# Side-chain swaps in a minibinder against a Streptomyces immunity protein

The surface that the binder covered was made mostly of loops, with a few strand positions, and mixed acidic side chains with tryptophan, methionine and phenylalanine. It belonged to immunity protein 50 of a polymorphic toxin system from Streptomyces, possibly a single domain of that protein. All structures and binding effects described here were computed, and none was measured.

Target sequence: MTTIERLWEGDYELPAEDGLYFADGRSYDVDITPGAPAGLTVLEPFDVDAMLAEDPSWVSAVGVLAVVELGDGGLLWGGEGTMGADGFVARLTADRKLIWALFFADSNPFDQIQVRGNVATCHSTAEFELAVDIDDPRNPVTRVSDSPPDAPASTG

Starting binder, a two-helix minibinder of 65 residues: SEKRELKKKVEKKYRRKLEVIKAEYEYNLKISGDEDKDKEIYAEYMELYNKIQEEKKEAKAKIDQ

Co-folded model of the target and the binder:
């Protein structure tokens, strides 16, 4: 059982670090990138086990604000962490085991998720959106946004 | 990158500060027993929260410069 699986199956926790976390333990740095087609950028991998060994308390429980059932019986959850600016989006199996999760310390909560095809559009209460490939958020996608196309993001 | 690593250190520092004030806020609510006092406790918490968030924003902005 990986550290990521243990956190999630224990108490629905994620590392409290901006990241894309897979159940198999792979972890990637991420950035909210308003100019990118998906609204985010998945960056270099990092060693989440080393990070948590240095500080085992660097974790966040999640609070669910949005649930979408997928055609395969799996789930998408969106919501908040333990701090008010935290946001997360997670893909789960039908029995709520983690497949992958995104966590952002400064996104605000993701309170809406809309699925079209294999793309999830996730709305933040900070009034911006991210788009992810449901199979793998590392795959490139383009947002289908509810926001006006000429409104610049000021989440810097 | 170096800027990203610096921003991660800033994020961790300020998240620890937020955890302290949140724990204090939750304790004060637990012992309060009065809805009007709860509003005052929340207002004080939000004042500290906003100050810490503003300091974090400024620290990150200096890294980008």
């Amino acid at each position: 059982m990986t550290t990521i699986e243990r956190l999630w199956e224990g108490d629905y926790e994620l590392p409290a670090e901006d990241g894309l976390y897979f159940a198999d333990g792979r972890s990637y740095d991420v950035d909210i990138t308003p100019g990118a087609p998906a609204g985010l950028t998945v960056l270099e991998p990092f060693d989440v086990d080393a990070m948590l060994a240095e500080d085992p308390s660097w974790v966040s429980a999640v609070g669910v604000l949005a649930v979408v059932e997928l055609g395969d019986g799996g789930l998408l959850w969106g919501g908040e962490g333990t701090m008010g600016a935290d946001g997360f989006v997670a893909r789960l199996t039908a029995d709520r085991k983690l497949i992958w999760a995104l966590f952002f310390a400064d996104s605000n909560p993701f309170d809406q998720i809309q699925v079209r095809g294999n793309v999830a559009t996730c709305h933040s209460t900070a009034e911006f959106e991210l788009a992810v490939d449901i199979d793998d958020p590392r795959n490139p996608v383009t947002r289908v946004s509810d926001s006006p196309p000429d409104a610049p993001a000021s989440t810097g | 990158s170096e800027k990203r690593e610096l921003k991660k250190k800033v994020e961790k520092k300020y998240r620890r500060k937020l955890e302290v004030i949140k724990a204090e806020y939750e304790y004060n609510l637990k012992i309060s027993g009065d809805e009007d006092k709860d509003k005052e406790i929340y207002a004080e918490y939000m004042e500290l929260y906003n100050k810490i968030q503003e300091e974090k924003k400024e620290a990150k902005a200096k890294i980008d410069q």

Helix 1 of the binder ran past target D29, E17, D55, W58 and M83, while helix 2 reached target D106. Each candidate carried one or more swaps in the binder and was compared with the incumbent, the best design up to that point.

## 1. R16S

Relative to the incumbent, predicted binding deteriorated sharply with R16S. In helix 1, R16 had formed a salt bridge with target D55, hydrogen-bonded to S57 and rested against W58. The candidate could not be placed reliably on the target, probably because serine lacks both the reach and the charge for that role.

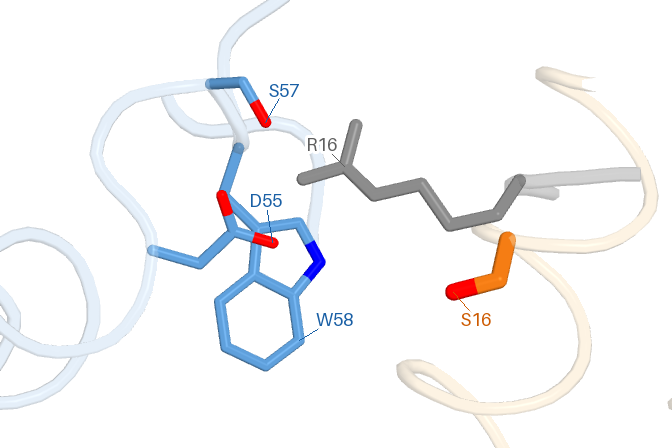
Close-up of R16S near target D55, S57 and W58, with the old side chain gray, the new one orange and target residues blue. Only one of the repeated predictions is pictured each time, with dashes for its possible hydrogen bonds; the text counts only contacts that most of the models share.

## 2. K8H

After K8H, the binder was predicted to hold on about as tightly as the incumbent. This helix 1 position gave up its salt bridge with target D29, kept its packing on E17, and gained a hydrogen bond to E17 and packing against M51 and W58. Binder R4 also traded its salt bridge with target D31 for one with E17 and touched F46. Gains and losses apparently balanced, and K8 stayed.

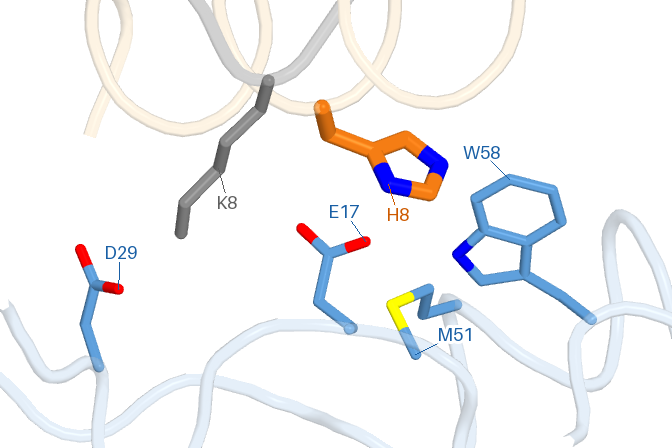
K8H with target E17, D29, M51 and W58.

## 3. R15L and K56I

Introducing R15L and K56I was predicted to weaken binding greatly. R15, in helix 1, had lain against target W58 and M83, hydrogen-bonded to T82 and paired with D86. K56, in helix 2, had paired with target D106. No dependable complex emerged with these charges removed, and this candidate could not separate the swaps' effects.

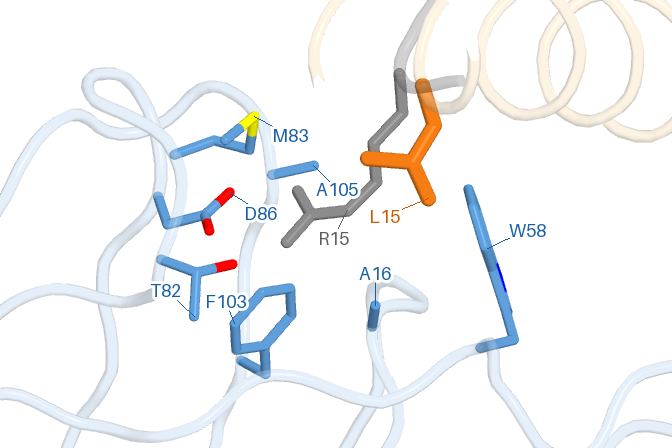
R15L overlaid on the earlier pose, among target A16, W58, T82, M83, D86, F103 and A105.

## 4. R15Y

For predicted binding, R15Y was harmful, and the binder's position became uncertain. Tyrosine can pack and donate a hydrogen bond, but it cannot replace arginine's salt bridge with target D86, which may explain the loss.

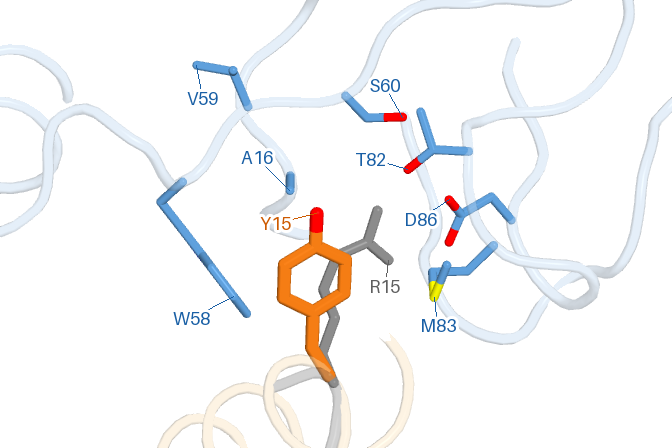
R15Y overlaid on the earlier pose, near target W58, S60, T82, M83 and D86.

## 5. R16E

Against the target, the R16E candidate was predicted to perform far worse than the incumbent and had no settled pose. Glutamate would bring a negative charge toward target D55. Since neutral serine had also fared badly, losing arginine's contacts seemed explanation enough, even without repulsion.

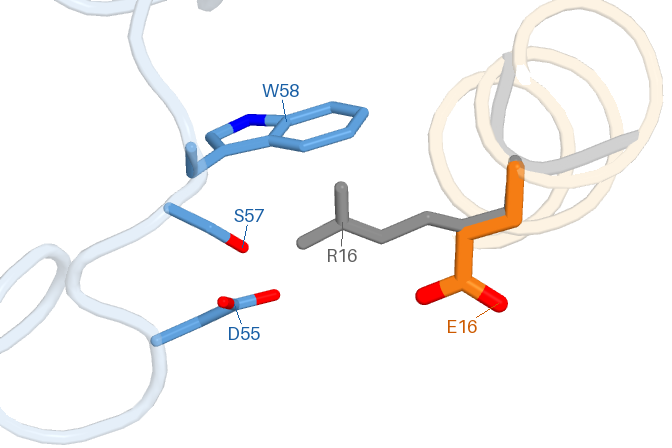
R16E overlaid on the earlier pose, beside target D55, S57 and W58.

## 6. R15T and R16E

With R15T and R16E, the modelled interface bound far worse. The swaps removed the arginines that paired with target D86 and D55 and flanked W58, and no reliable arrangement remained. R16E alone had already caused a large loss, so threonine's share was unknown.

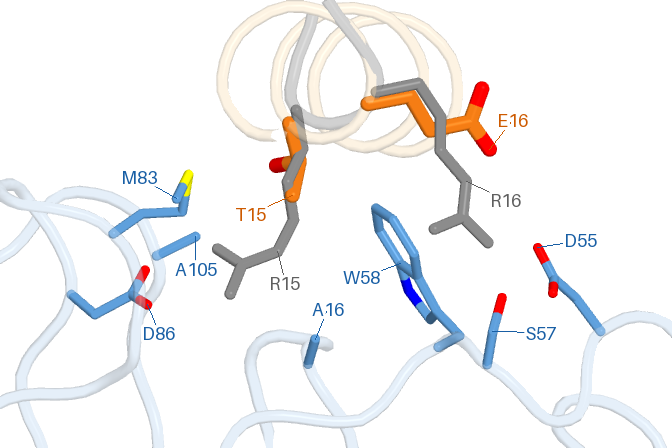
R15T and R16E overlaid on the earlier pose, near target D55, S57, W58, M83 and D86.

## 7. R15L

With R15L alone, predicted binding fell far below the incumbent's, and the pose was unresolved. Leucine might suit target W58 and M83, but it offers nothing polar to T82 or D86. This swap was therefore sufficient for a loss like that of candidate 3, leaving K56I's effect undetermined.

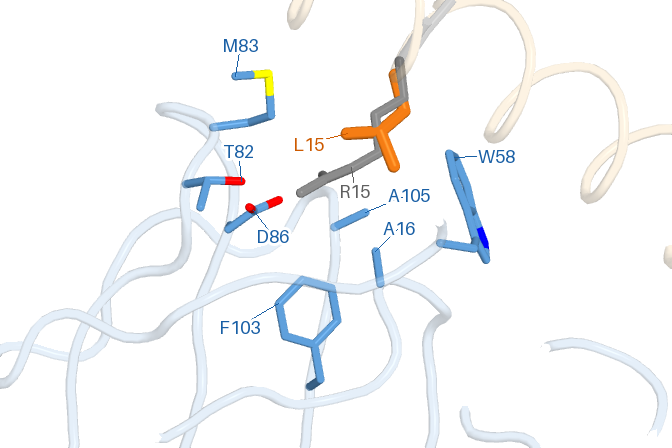
R15L overlaid on the earlier pose, with target W58, T82, M83, D86 and F103.

## 8. R4V

After R4V, the binder was expected to hold on much more loosely. Near the start of helix 1, R4 had made salt bridges with target D29 and D31, packed on D31 and hydrogen-bonded to the V30 backbone. Valine may have been too short to supply useful contact in their place, though no trustworthy pose was available to check.

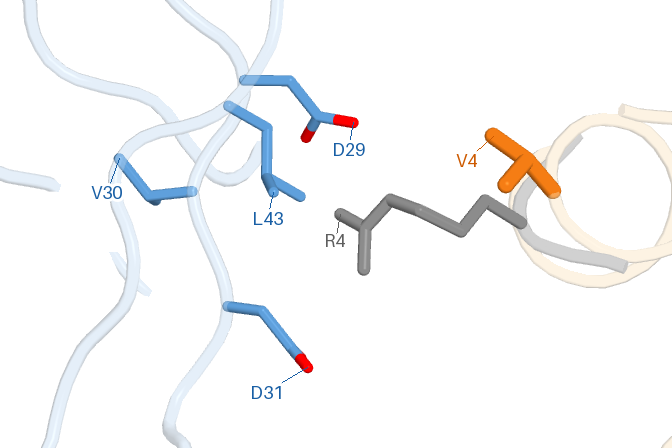
R4V overlaid on the earlier pose, beside target D29, V30, D31 and L43.

## 9. E11R

Introducing E11R was predicted to improve binding greatly. E11, in helix 1, had sat close to the like charge of target D106. Arginine instead formed salt bridges with target E17 and D18 and packed against D18, so the gain probably combined relief from repulsion with new attraction. This candidate became the incumbent.

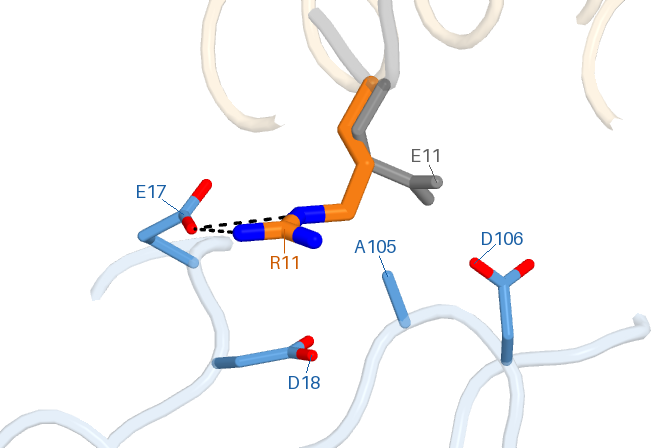
E11R with target E17, D18, A105 and D106.

## 10. K12H and R15Y

For predicted binding, K12H with R15Y was very harmful, leaving no credible docked structure. K12, in helix 1, had paired with target D55 and packed on D55 and W58. Histidine, shorter and mostly neutral, would struggle to keep that salt bridge. However, R15Y had already hurt by itself, so the cost of K12H was not isolated.

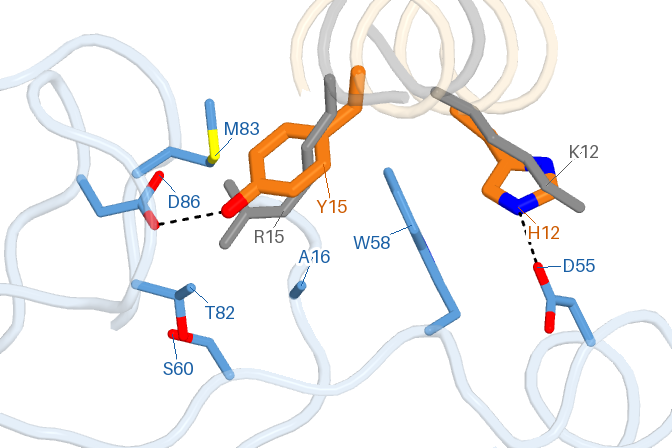
K12H and R15Y near target A16, D55, W58, T82, M83 and D86.

## 11. K13Y and D38N

The candidate with K13Y and D38N was predicted to outperform the incumbent. Neither position 13 in helix 1 nor position 38 in helix 2 touched the target consistently, before or after. Elsewhere, binder R11 stopped packing on target D18, and binder E19 on target M83. The contacts did not explain the gain, and neither swap could be credited alone. Both were carried forward.

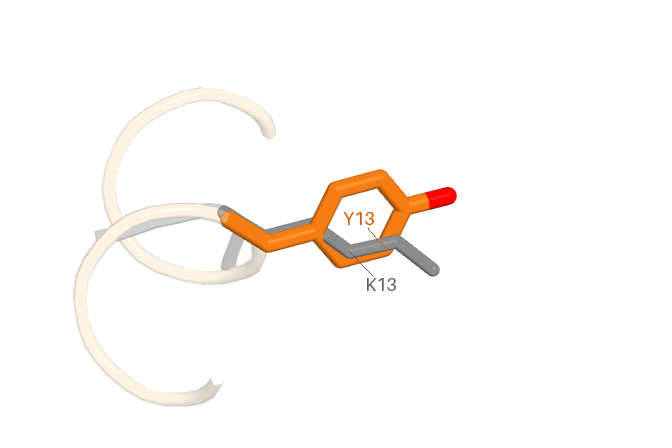
K13Y, with no target residue close enough to be drawn.

## 12. R4T and R15D

With R4T and R15D, the modelled interface bound far worse and lost its defined pose. In the incumbent, R4 paired with target D29 and D31 and packed on D29 and L43, while R15 paired with target D86. Threonine shortened the first side chain and aspartate reversed the charge of the second. Either could have been responsible.

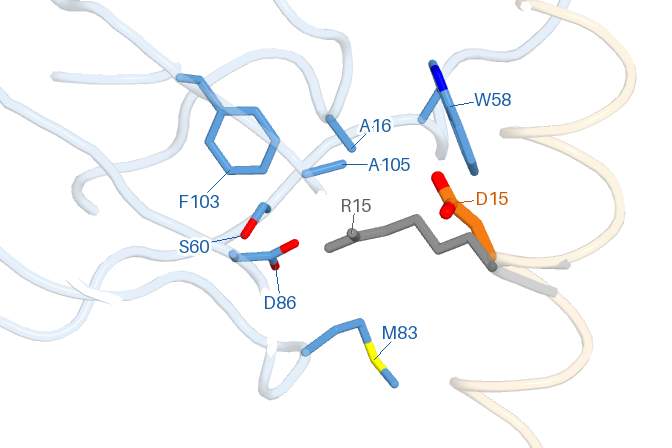
R15D overlaid on the earlier pose, near target A16, W58, M83, D86 and F103.

## 13. L48K

With L48K, predicted binding persisted essentially unchanged. Neither side chain at this helix 2 position kept contact with the target, although binder K12 lost its packing on target D55. Positive charge added away from the interface apparently offered little, and L48 stayed.

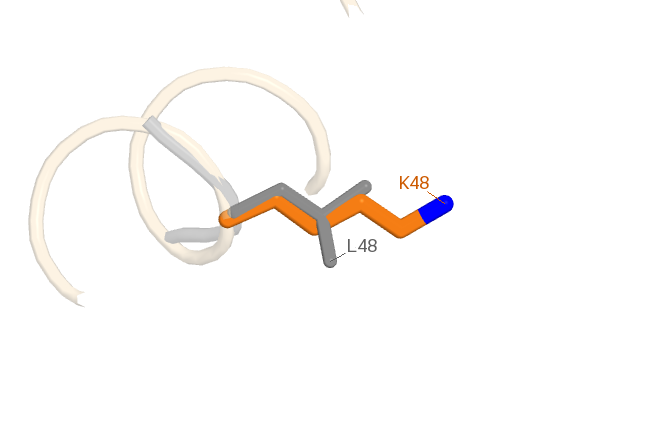
L48K, with no target residue near enough to be shown.

## 14. R4I

After R4I, the binder was predicted to hold on more tightly than the incumbent. Isoleucine kept the packing on target D29 and L43 without arginine's salt bridges. Binder R11 regained packing and a salt bridge with target D18, although binder E5 came near the like charge of target D29 and binder K12 stopped packing on target D55.

Position 4 thus did not need a charge in this design. Isoleucine may have reached L43 better than the smaller valine could, but valine had been tried before E11R, K13Y and D38N, so the comparison was indirect. R4I was carried forward.

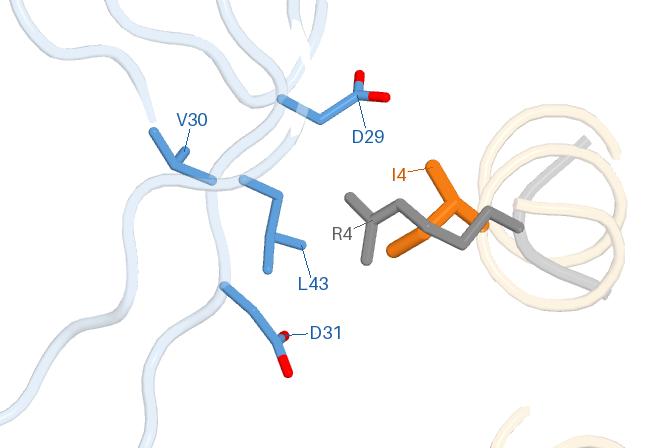
R4I with target D29, V30, D31 and L43.

## 15. K7F

Introducing K7F was predicted to weaken binding greatly. K7, in helix 1, had only grazed target D31, and phenylalanine made no lasting contact. Binder E5 also moved away from target D29. These small changes did not account for the size of the loss, though lysine may have supplied longer-range attraction to the acidic surface.

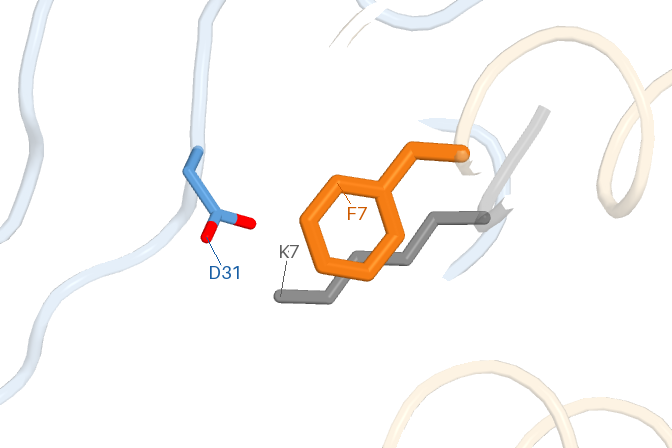
K7F beside target D31.

## 16. K22Y

For predicted binding, K22Y was harmful. K22, in helix 1, had hydrogen-bonded to the backbone of target T82 and lain against M83, whereas tyrosine held no stable contact. A flexible chain ending in an amine seemed to fit this loop better than a rigid ring.

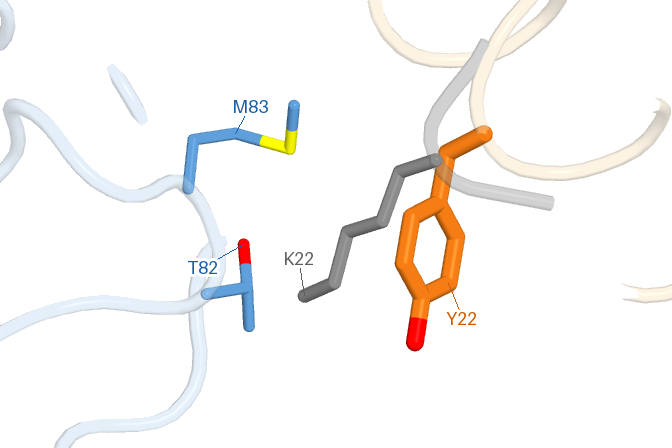
K22Y with target T82 and M83.

## 17. R15K

The R15K candidate was predicted to perform far worse than the incumbent and could not be positioned with confidence. Lysine kept the charge, so charge alone was insufficient. Arginine's flat guanidinium group and longer reach probably let it engage target T82 and D86 together while packing on A16, W58 and M83.

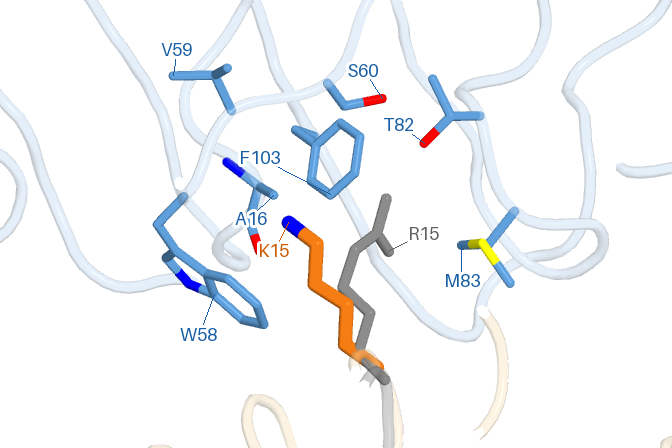
R15K overlaid on the earlier pose, near target A16, W58, S60, T82 and M83.

## 18. R15D

With R15D, the modelled interface bound far worse, again without a reliable pose. Aspartate is short and carries the same charge as target D86. As with the other replacements here, the likely cause was losing arginine's combination of packing, hydrogen bonding and charge.

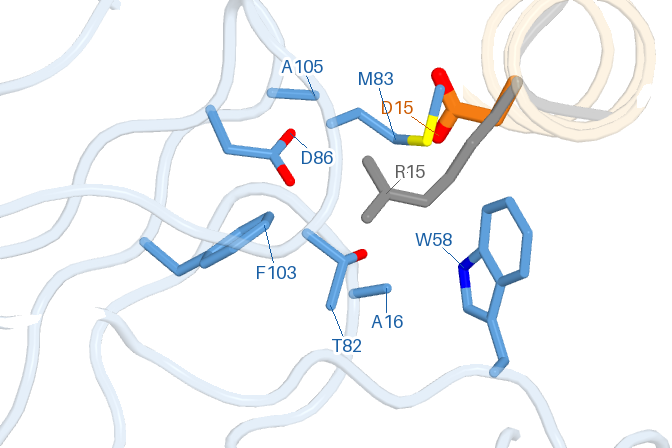
R15D overlaid on the earlier pose, near target A16, W58, T82, M83 and D86.

## 19. Y49F

Relative to the incumbent, predicted binding improved with Y49F. In helix 2, Y49 had only brushed target G84 and A85, whereas phenylalanine packed against G84. Binder Q53 gained a hydrogen bond to target D106, and binder K56 gained packing on it. Removing the hydroxyl may have let the helix settle closer. The swap was kept.

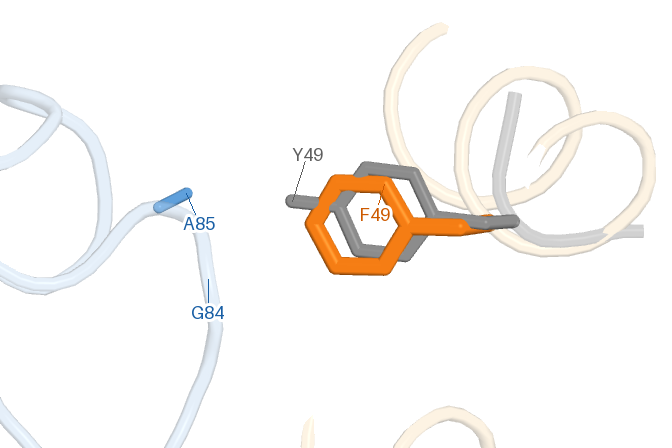
Y49F with target G84 and A85.

## What the predictions favored

Candidate 19 was the best overall, carrying R4I, E11R, K13Y, D38N and Y49F. Its interface was modelled with confidence, and its predicted binding was far better than the starting design's.

Final binder: SEKIELKKKVRKYYRRKLEVIKAEYEYNLKISGDEDKNKEIYAEYMELFNKIQEEKKEAKAKIDQ

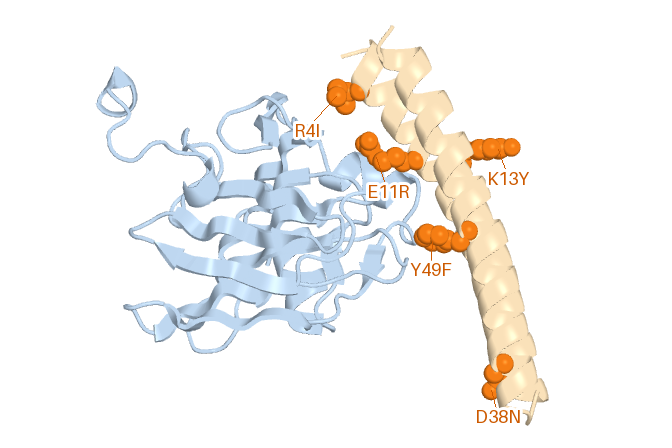
The final complex, with the target pale blue, the binder pale orange and side chains that differ from the start as orange spheres.

The predictions favored long, positively charged side chains aimed at specific acidic residues of the target. Binder R15 at target T82 and D86, and binder R16 at target D55 and S57, both also packing on W58, tolerated none of the replacements tried. Arginine at binder position 11, facing target E17 and D18, gave a large gain. Lysine suited position 22, at target T82 and M83, and position 7, for less clear reasons. Binder K12 kept its salt bridge with target D55, as K56 and K60 did with D106, but none was tested alone. Position 8 accepted lysine or histidine.

Nonpolar packing was favored at binder I4, against target D29 and L43, and at binder F49, against target G84. Y13 and N38 helped as a pair, for no evident reason. The predictions argued against glutamate at position 11, valine at 4, the aromatic rings tried at 7 and 22, and giving up either central arginine, even for lysine at 15.